Side-chain swaps in a minibinder against a BlaI/MecI/CopY family regulator

The target was a bacterial transcriptional regulator of the BlaI/MecI/CopY family.

Target sequence: MNRKIGVPDFKPRKEGLRQILGDLEADIMEFIWERGQSTVRDVYEGLLAARERELAYTTVMTVMGRLAEKALLQREAAGNTYIYMAAVARDEYLARIVGEVLDALLVSHREQTISHLANRLARVDAAELNKLEAALAERRGKS

Starting minibinder sequence: SVSYRTLEVFAEIIVRAYDKSLENGGSESDAFLAASIAYEVLSIEFGLTKDDKEALFKLVAAQ

This is the structural model for those sequences.
């Protein structure tokens, strides 16, 4: 009987991770993931209605432009404005955050991290790992 | 289950863990362990189905 291996309770809250969103960026991304295509005005009015604090239109516009530069949003000109849409699905974004955390752990504590996690993963399904190893080997052989 | 585009991102994460381990002086065994950890975390956290996993392995091979 195999037990599921749990990941240690680490959280993607480390300062300096480039893909962790600030509060306004997160609010904007959640709005667009739920509503779909949106102008800056749509986002501004939607967030203004829900917030306790003041929010400037130009701040929303600037932050949405930055999210497009980060490839989290994409935009299309429509007359004198832009229509924004999510370039990355919510689940895909969360996976990128998990990957950024794993990369940081492997760089900072390579041998100790590998040994610690290996002890936690002791009953991993060998058939799955064999398939992963074959896929990685095939990838490298193509170069 | 997750979308195909999400599985493409997962493949990138796994390959990046592998490649970064080698870049930082790890052996191929170290790099495989790093990739295995990324795979297991993603599989658990996102509840990957058997079909998701099969597609993911093909995407890793294609990176």
């Amino acid at each position: 009987m195999n037990r599921k291996i749990g990941v240690p309770d680490f959280k993607p809250r480390k300062e300096g991770l480039r893909q962790i969103l600030g509060d306004l960026e997160a609010d904007i991304m959640e709005f667009i993931w739920e509503r779909g295509q949106s102008t800056v005005r749509d986002v501004y009015e939607g967030l203004l209605a829900a917030r306790e604090r003041e929010l400037a239109y130009t701040t929303v516009m600037t932050v949405m432009g930055r999210l497009a530069e980060k490839a989290l949003l994409q935009r299309e000109a429509a007359g004198n404005t832009y229509i924004y849409m999510a370039a990355v699905a919510r689940d895909e974004y969360l996976a990128r955050i998990v990957g950024e955390v794993l990369d940081a752990l492997l760089v900072s504590h390579r041998e100790q991290t590998i040994s610690h996690l290996a002890n936690r993963l002791a009953r991993v399904d060998a058939a799955e790992l064999n398939k992963l190893e074959a896929a990685l080997a095939e990838r490298r052989g193509k170069s | 289950s997750v979308s195909y585009r999400t599985l493409e991102v997962f493949a990138e994460i796994i390959v990046r863990a592998y490649d970064k381990s080698l870049e930082n002086g790890g052996s191929e065994s170290d790099a495989f362990l790093a990739a295995s950890i990324a795979y297991e975390v993603l599989s658990i956290e996102f509840g990957l189905t058997k079909d998701d996993k099969e597609a993911l392995f093909k995407l890793v091979a294609a990176q």

Nothing was measured at the bench; all structures and effects on binding were computed predictions.

With R16F/A35K, the binder was predicted to bind far less avidly than the starting design, which served as the parent. Binder R16, in helix 1, had formed a salt bridge with target D103, while binder A35, in helix 2, had only grazed target L132 and L136. The mutant could not be placed reliably on the target. Losing a charge pair and putting lysine beside leucines were both plausible costs, but their effects were not separated. Neither swap was kept.

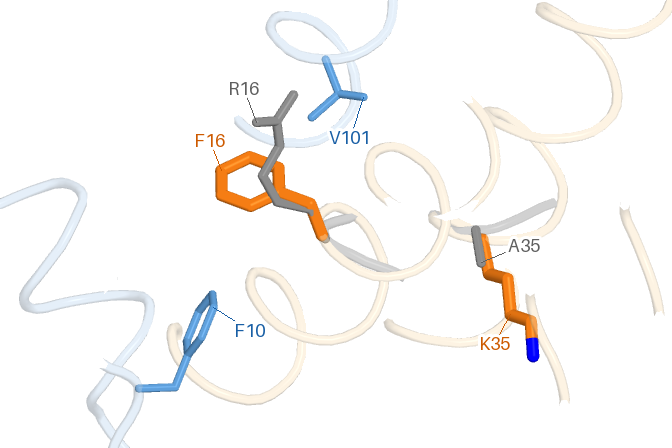
R16F/A35K with target F10 and V101, the old binder overlaid on the new pose, showing old side chains in gray, new ones in orange and target residues in blue. Each close-up shows one of several predicted models, with close polar atoms joined by dashes; some don't hold up in repeat predictions, and the text doesn't count them.

If R16E was made, the binder was expected to bind about equally well. The salt bridge to target D103 gave way to a marginal contact, the pose shifted, and binder E40 no longer lay near the like charge of target E128. That salt bridge therefore seemed dispensable in this background. The parent was retained.

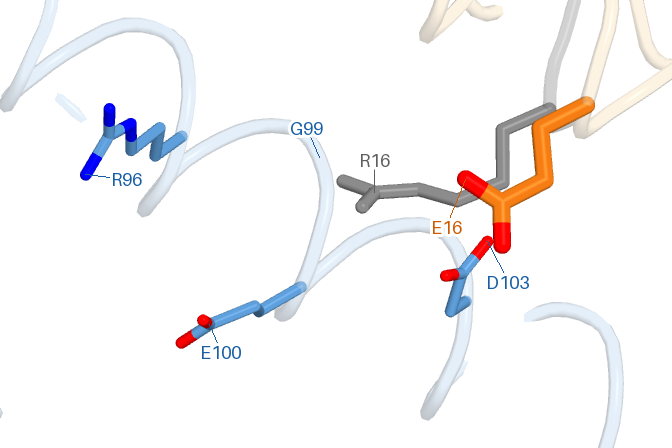
R16E with target R96, G99, E100 and D103.

For mutant V60I, predicted affinity was essentially flat. Isoleucine in helix 3 rested against target A135 and L136 just as valine had, and binder V41 picked up a contact with target F10. This nonpolar patch apparently accepted either branched side chain, and the parent kept valine.

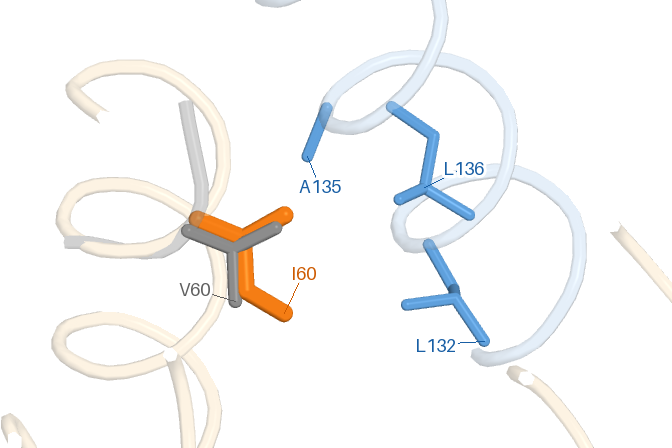
V60I with target L132, A135 and L136.

Introduced into the parent, V9Q was a neutral change for modelled binding. The helix 1 valine had lain against target E92, whereas glutamine found no lasting partner and the pose shifted. The valine contact thus appeared to contribute little. The swap was not carried forward.

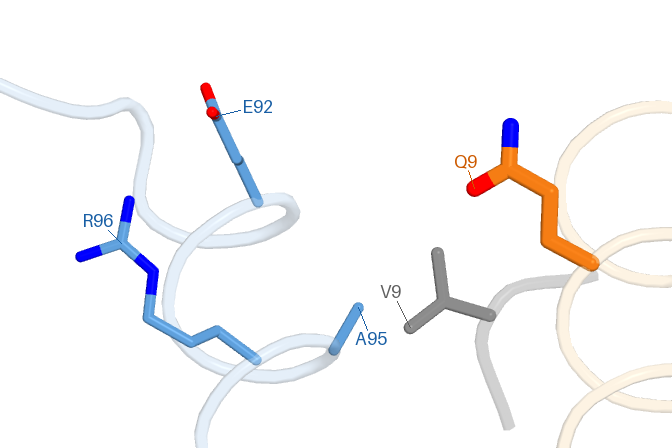
V9Q with target E92, A95 and R96.

With A35I, the binder was predicted to hold the target less tightly. Alanine had sat just within reach of target L132 and L136, and the mutant yielded no trustworthy pose. Isoleucine would normally suit leucine neighbours, so this result, together with the earlier mutant containing A35K, suggested a shortage of room at binder position 35. Alanine was retained.

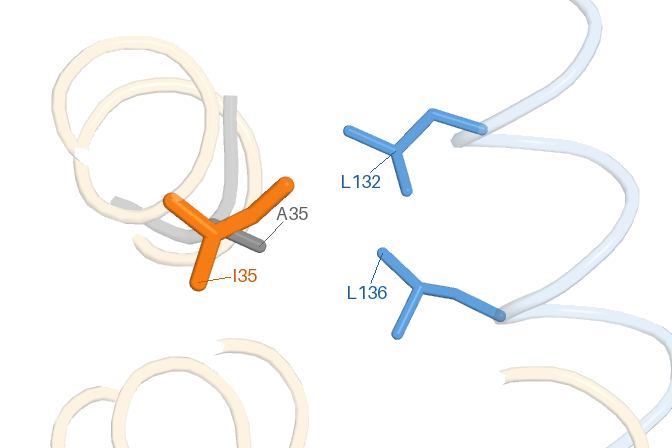
A35I with target L132 and L136.

If F46D/E54D was made, binding was expected to stay about the same. Binder F46, in helix 2, had nestled against target D91, L94 and A95; aspartate gave up that packing and brought a like charge near D91. In helix 3, binder D54 preserved the salt bridge to target K131. The pose shifted, with binder S36 reaching target L121 and binder Q63 leaving target R139. Binder E40 moved away from target E128 and paired with target R120, which may have helped offset the losses. The parent was unchanged.

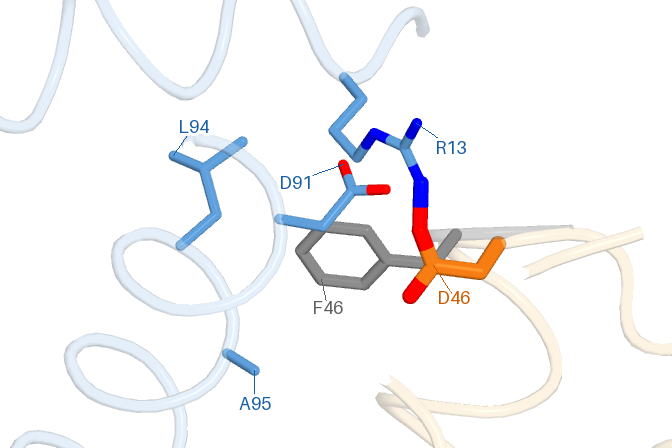
F46D with target R13, D91, L94 and A95.

Mutant L22Y/F46Y showed little change in computed affinity. In helix 1, binder L22 had only brushed target R140, whereas tyrosine lay against it and formed a hydrogen bond. Binder Y46 stayed on target A95 and hydrogen-bonded to its backbone, but lost the packing against target D91 and L94. Gains and losses may have cancelled, and neither swap was kept.

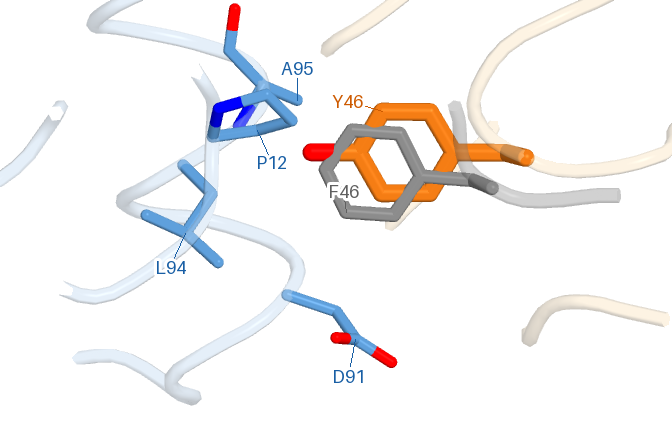
F46Y with target P12, D91, L94 and A95.

Introduced together, A17Q/Y39W improved predicted binding. Binder A17, in helix 1, had scarcely reached target L106; glutamine extended across target L102 and L106 and hydrogen-bonded to D103. Binder W39, in helix 2, reproduced the tyrosine's hydrogen bond to target E128 and its contact with L132. Elsewhere, binder R5 formed a salt bridge with target E92 and binder E40 met target L121, while binder Q63 lost target R139. Glutamine's length and polar tip offered a plausible explanation, although neither swap was tested alone. This mutant became the parent.

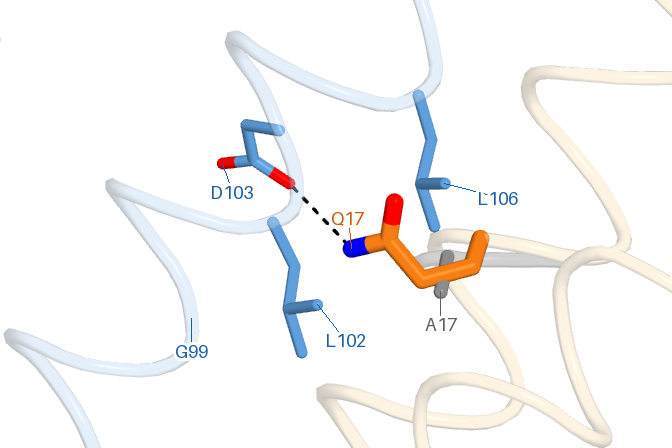
A17Q with target G99, L102, D103 and L106.

With Q17W/E28D, the binder was predicted to bind less avidly than its new parent. Tryptophan maintained the packing against target L102 and L106 and the hydrogen bond to D103, and the shorter acid in helix 2 still paired with target R140. Binder V41 also gained a contact with target L102. These contacts did not explain the decline, and both swaps were dropped.

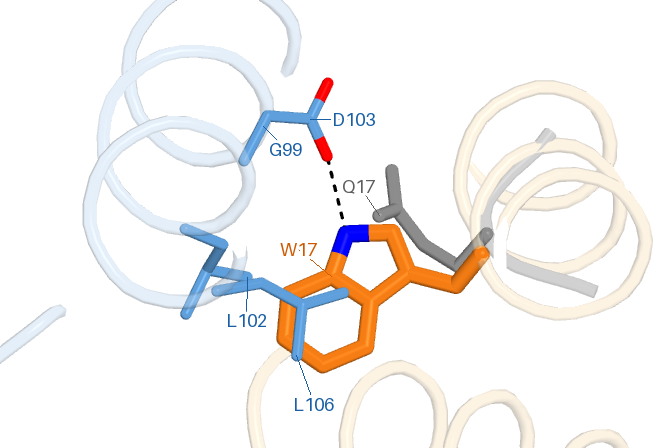
Q17W with target G99, L102, D103 and L106.

If I13R/L42F was made, the binder was expected to bind worse. Binder I13, in helix 1, had covered target A95 and G99; arginine kept G99, lost A95 and formed a salt bridge with target D103. In helix 2, binder F42 added target A95 to the leucine's contact with V98. Binder S21 gained a hydrogen bond to target R110, but binder Q17 came away from target L102. The larger side chains may have crowded a closely fitting stretch of the target helix, though neither could be blamed individually. The parent was retained.

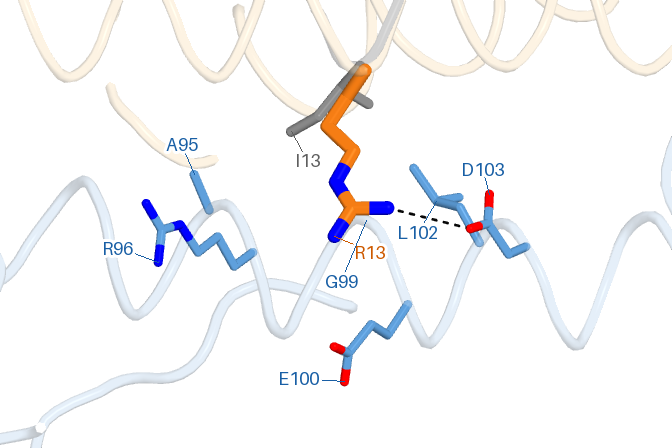
I13R with target A95, R96, G99, E100, L102 and D103.

For mutant R16N/F46L, predicted affinity went down. Neither new side chain held a stable contact, so the salt bridge to target D103 and the packing against target D91, L94 and A95 disappeared together. Binder E40 gained a salt bridge with target R120. Since each position had tolerated other swaps, the combined loss may have been harder to absorb than either alone. The mutant was set aside.

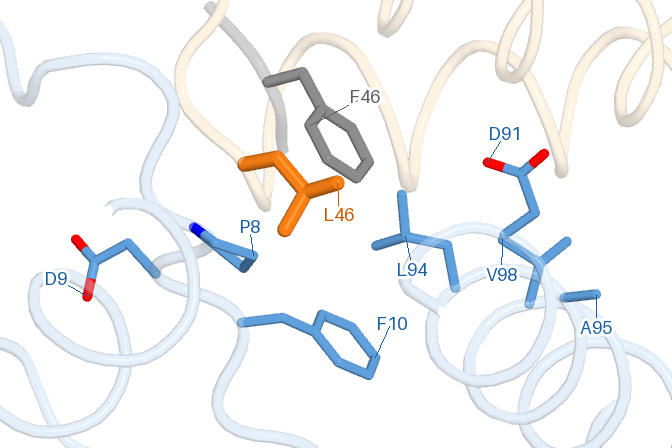
F46L with target P8, D9, F10, D91, L94, A95 and V98.

Introduced into helix 2, E40Y was neutral for computed binding. Tyrosine retained the glutamate's contacts with target L121 and V124 and also leaned on R120. Binder D30 gained a backbone hydrogen bond to target R110, while binder W39 exchanged its hydrogen bond to target E128 for packing against V124 and E128. The extra packing brought no evident net benefit, and the parent kept E40.

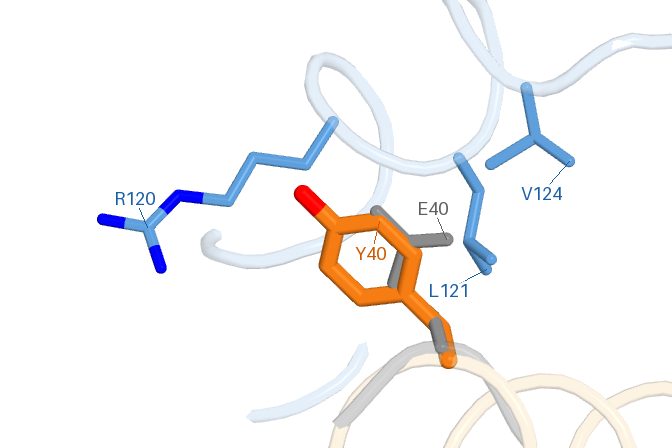
E40Y with target R120, L121 and V124.

With F10M, the binder was predicted to bind more avidly. The helix 1 phenylalanine had pressed against target A95, which methionine only skimmed. Nearby, however, binder T6 settled against target E92 and hydrogen-bonded to its backbone. Replacing a rigid ring with a flexible chain may have let this end of the helix seat better. This single swap was carried into the parent.

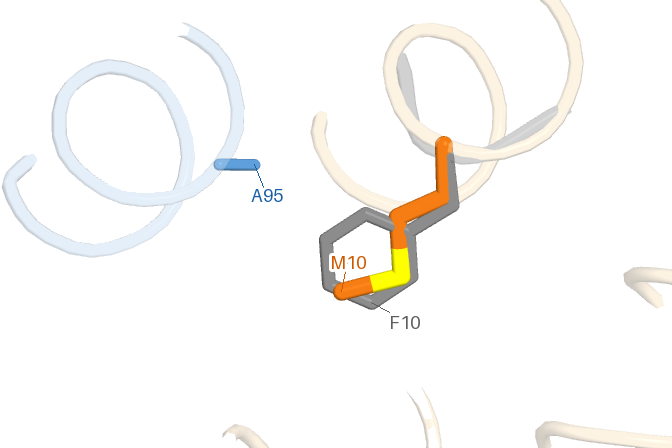
Binder swap F10M with target A95.

If W39Y/I44E was made, the binder was expected to bind better. The restored Y39 kept the hydrogen bond to target E128 and lay against E128 and L132. In helix 2, binder I44 had lacked a consistent partner, whereas glutamate rested on target R120. Salt bridges also appeared from binder E40 to target R120 and from binder D30 to target R110. A more acidic surface plausibly suited these arginines, although E44 itself formed no salt bridge and its effect was not separated from that of W39Y. The mutant became the parent.

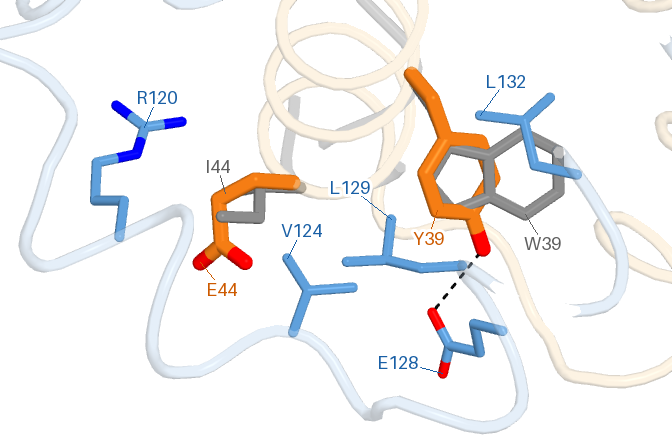
W39Y/I44E with target R120, V124, E128, L129 and L132.

Mutant A61E/A62S left modelled affinity roughly level. In helix 3, binder E61 kept the alanine's contacts with target A135 and E138 and formed a salt bridge with K142, but repulsion from E138 may have cancelled that attraction. Binder position 62 made no persistent contact as either alanine or serine. Neither swap was adopted.

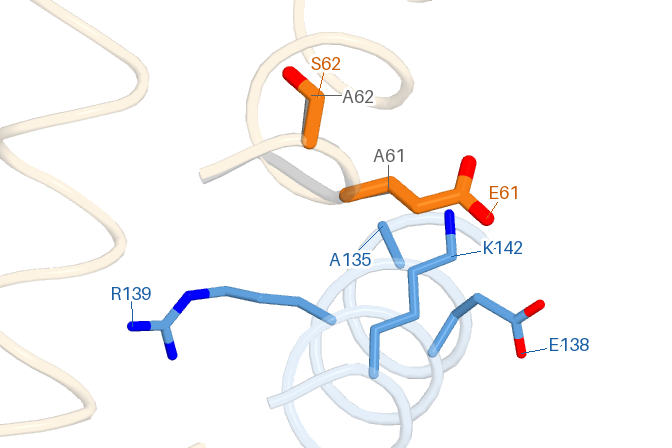
A61E/A62S with target A135, E138, R139 and K142.

Introduced into the parent, R5N/F32Y made little difference to predicted binding. Asparagine in helix 1 gave up the salt bridge to target E92 but also removed a like charge near target R96. Binder F32, in helix 2, had sat among target L129, L132, E133 and L136; tyrosine kept the packing against E133 and hydrogen-bonded to the backbone of L129. Binder E45 gained a hydrogen bond to the backbone of target R13, and binder I37 lost target L106. These exchanges may have balanced, and the parent was retained.

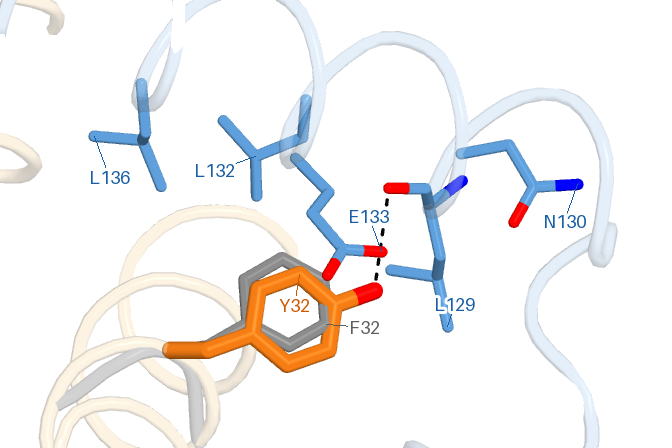
F32Y with target L129, N130, L132, E133 and L136.

The best design overall differed from the start by F10M/A17Q/I44E, position 39 having returned to tyrosine. It was predicted to bind far better than the start, and its interface was modelled with confidence.

Final sequence: SVSYRTLEVMAEIIVRQYDKSLENGGSESDAFLAASIAYEVLSEEFGLTKDDKEALFKLVAAQ

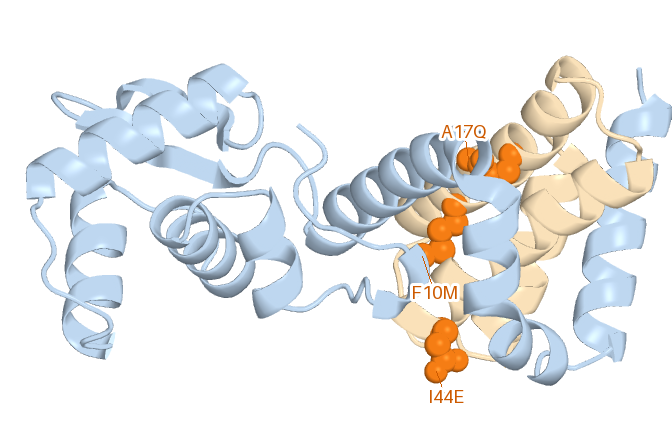
The whole final complex, with the target in pale blue, the binder in pale orange and side chains that differ from the start as orange spheres.

Taken together, the predictions favored a binder that covered the target's nonpolar helix faces with hydrophobic and aromatic side chains. Binder Y18, F32, Y39, F57 and V60 gathered around target L132 and L136, binder L33 and I37 met target I114, and binder I13, L42 and F46 lined the target stretch from D91 to G99. Complementary charges bordered this packing: binder D19, E28, D30, E40, E45 and E54 paired with the target's arginines and K131, while binder R5, R16, K20 and K53 paired with its acids. Not every contact appeared essential, as binder positions 5, 9, 16, 32, 40 and 46 each accepted a change in at least one mutant.

The predictions preferred methionine to phenylalanine at binder position 10. On the evidence of paired swaps, they also favored glutamine at 17, reaching target L102, D103 and L106, and glutamate at 44 beside target R120, with tyrosine at 39. They argued for keeping position 35 as small as alanine, and for avoiding the added bulk of I13R/L42F, the combination Q17W/E28D, and the simultaneous loss of contacts at binder positions 16 and 46.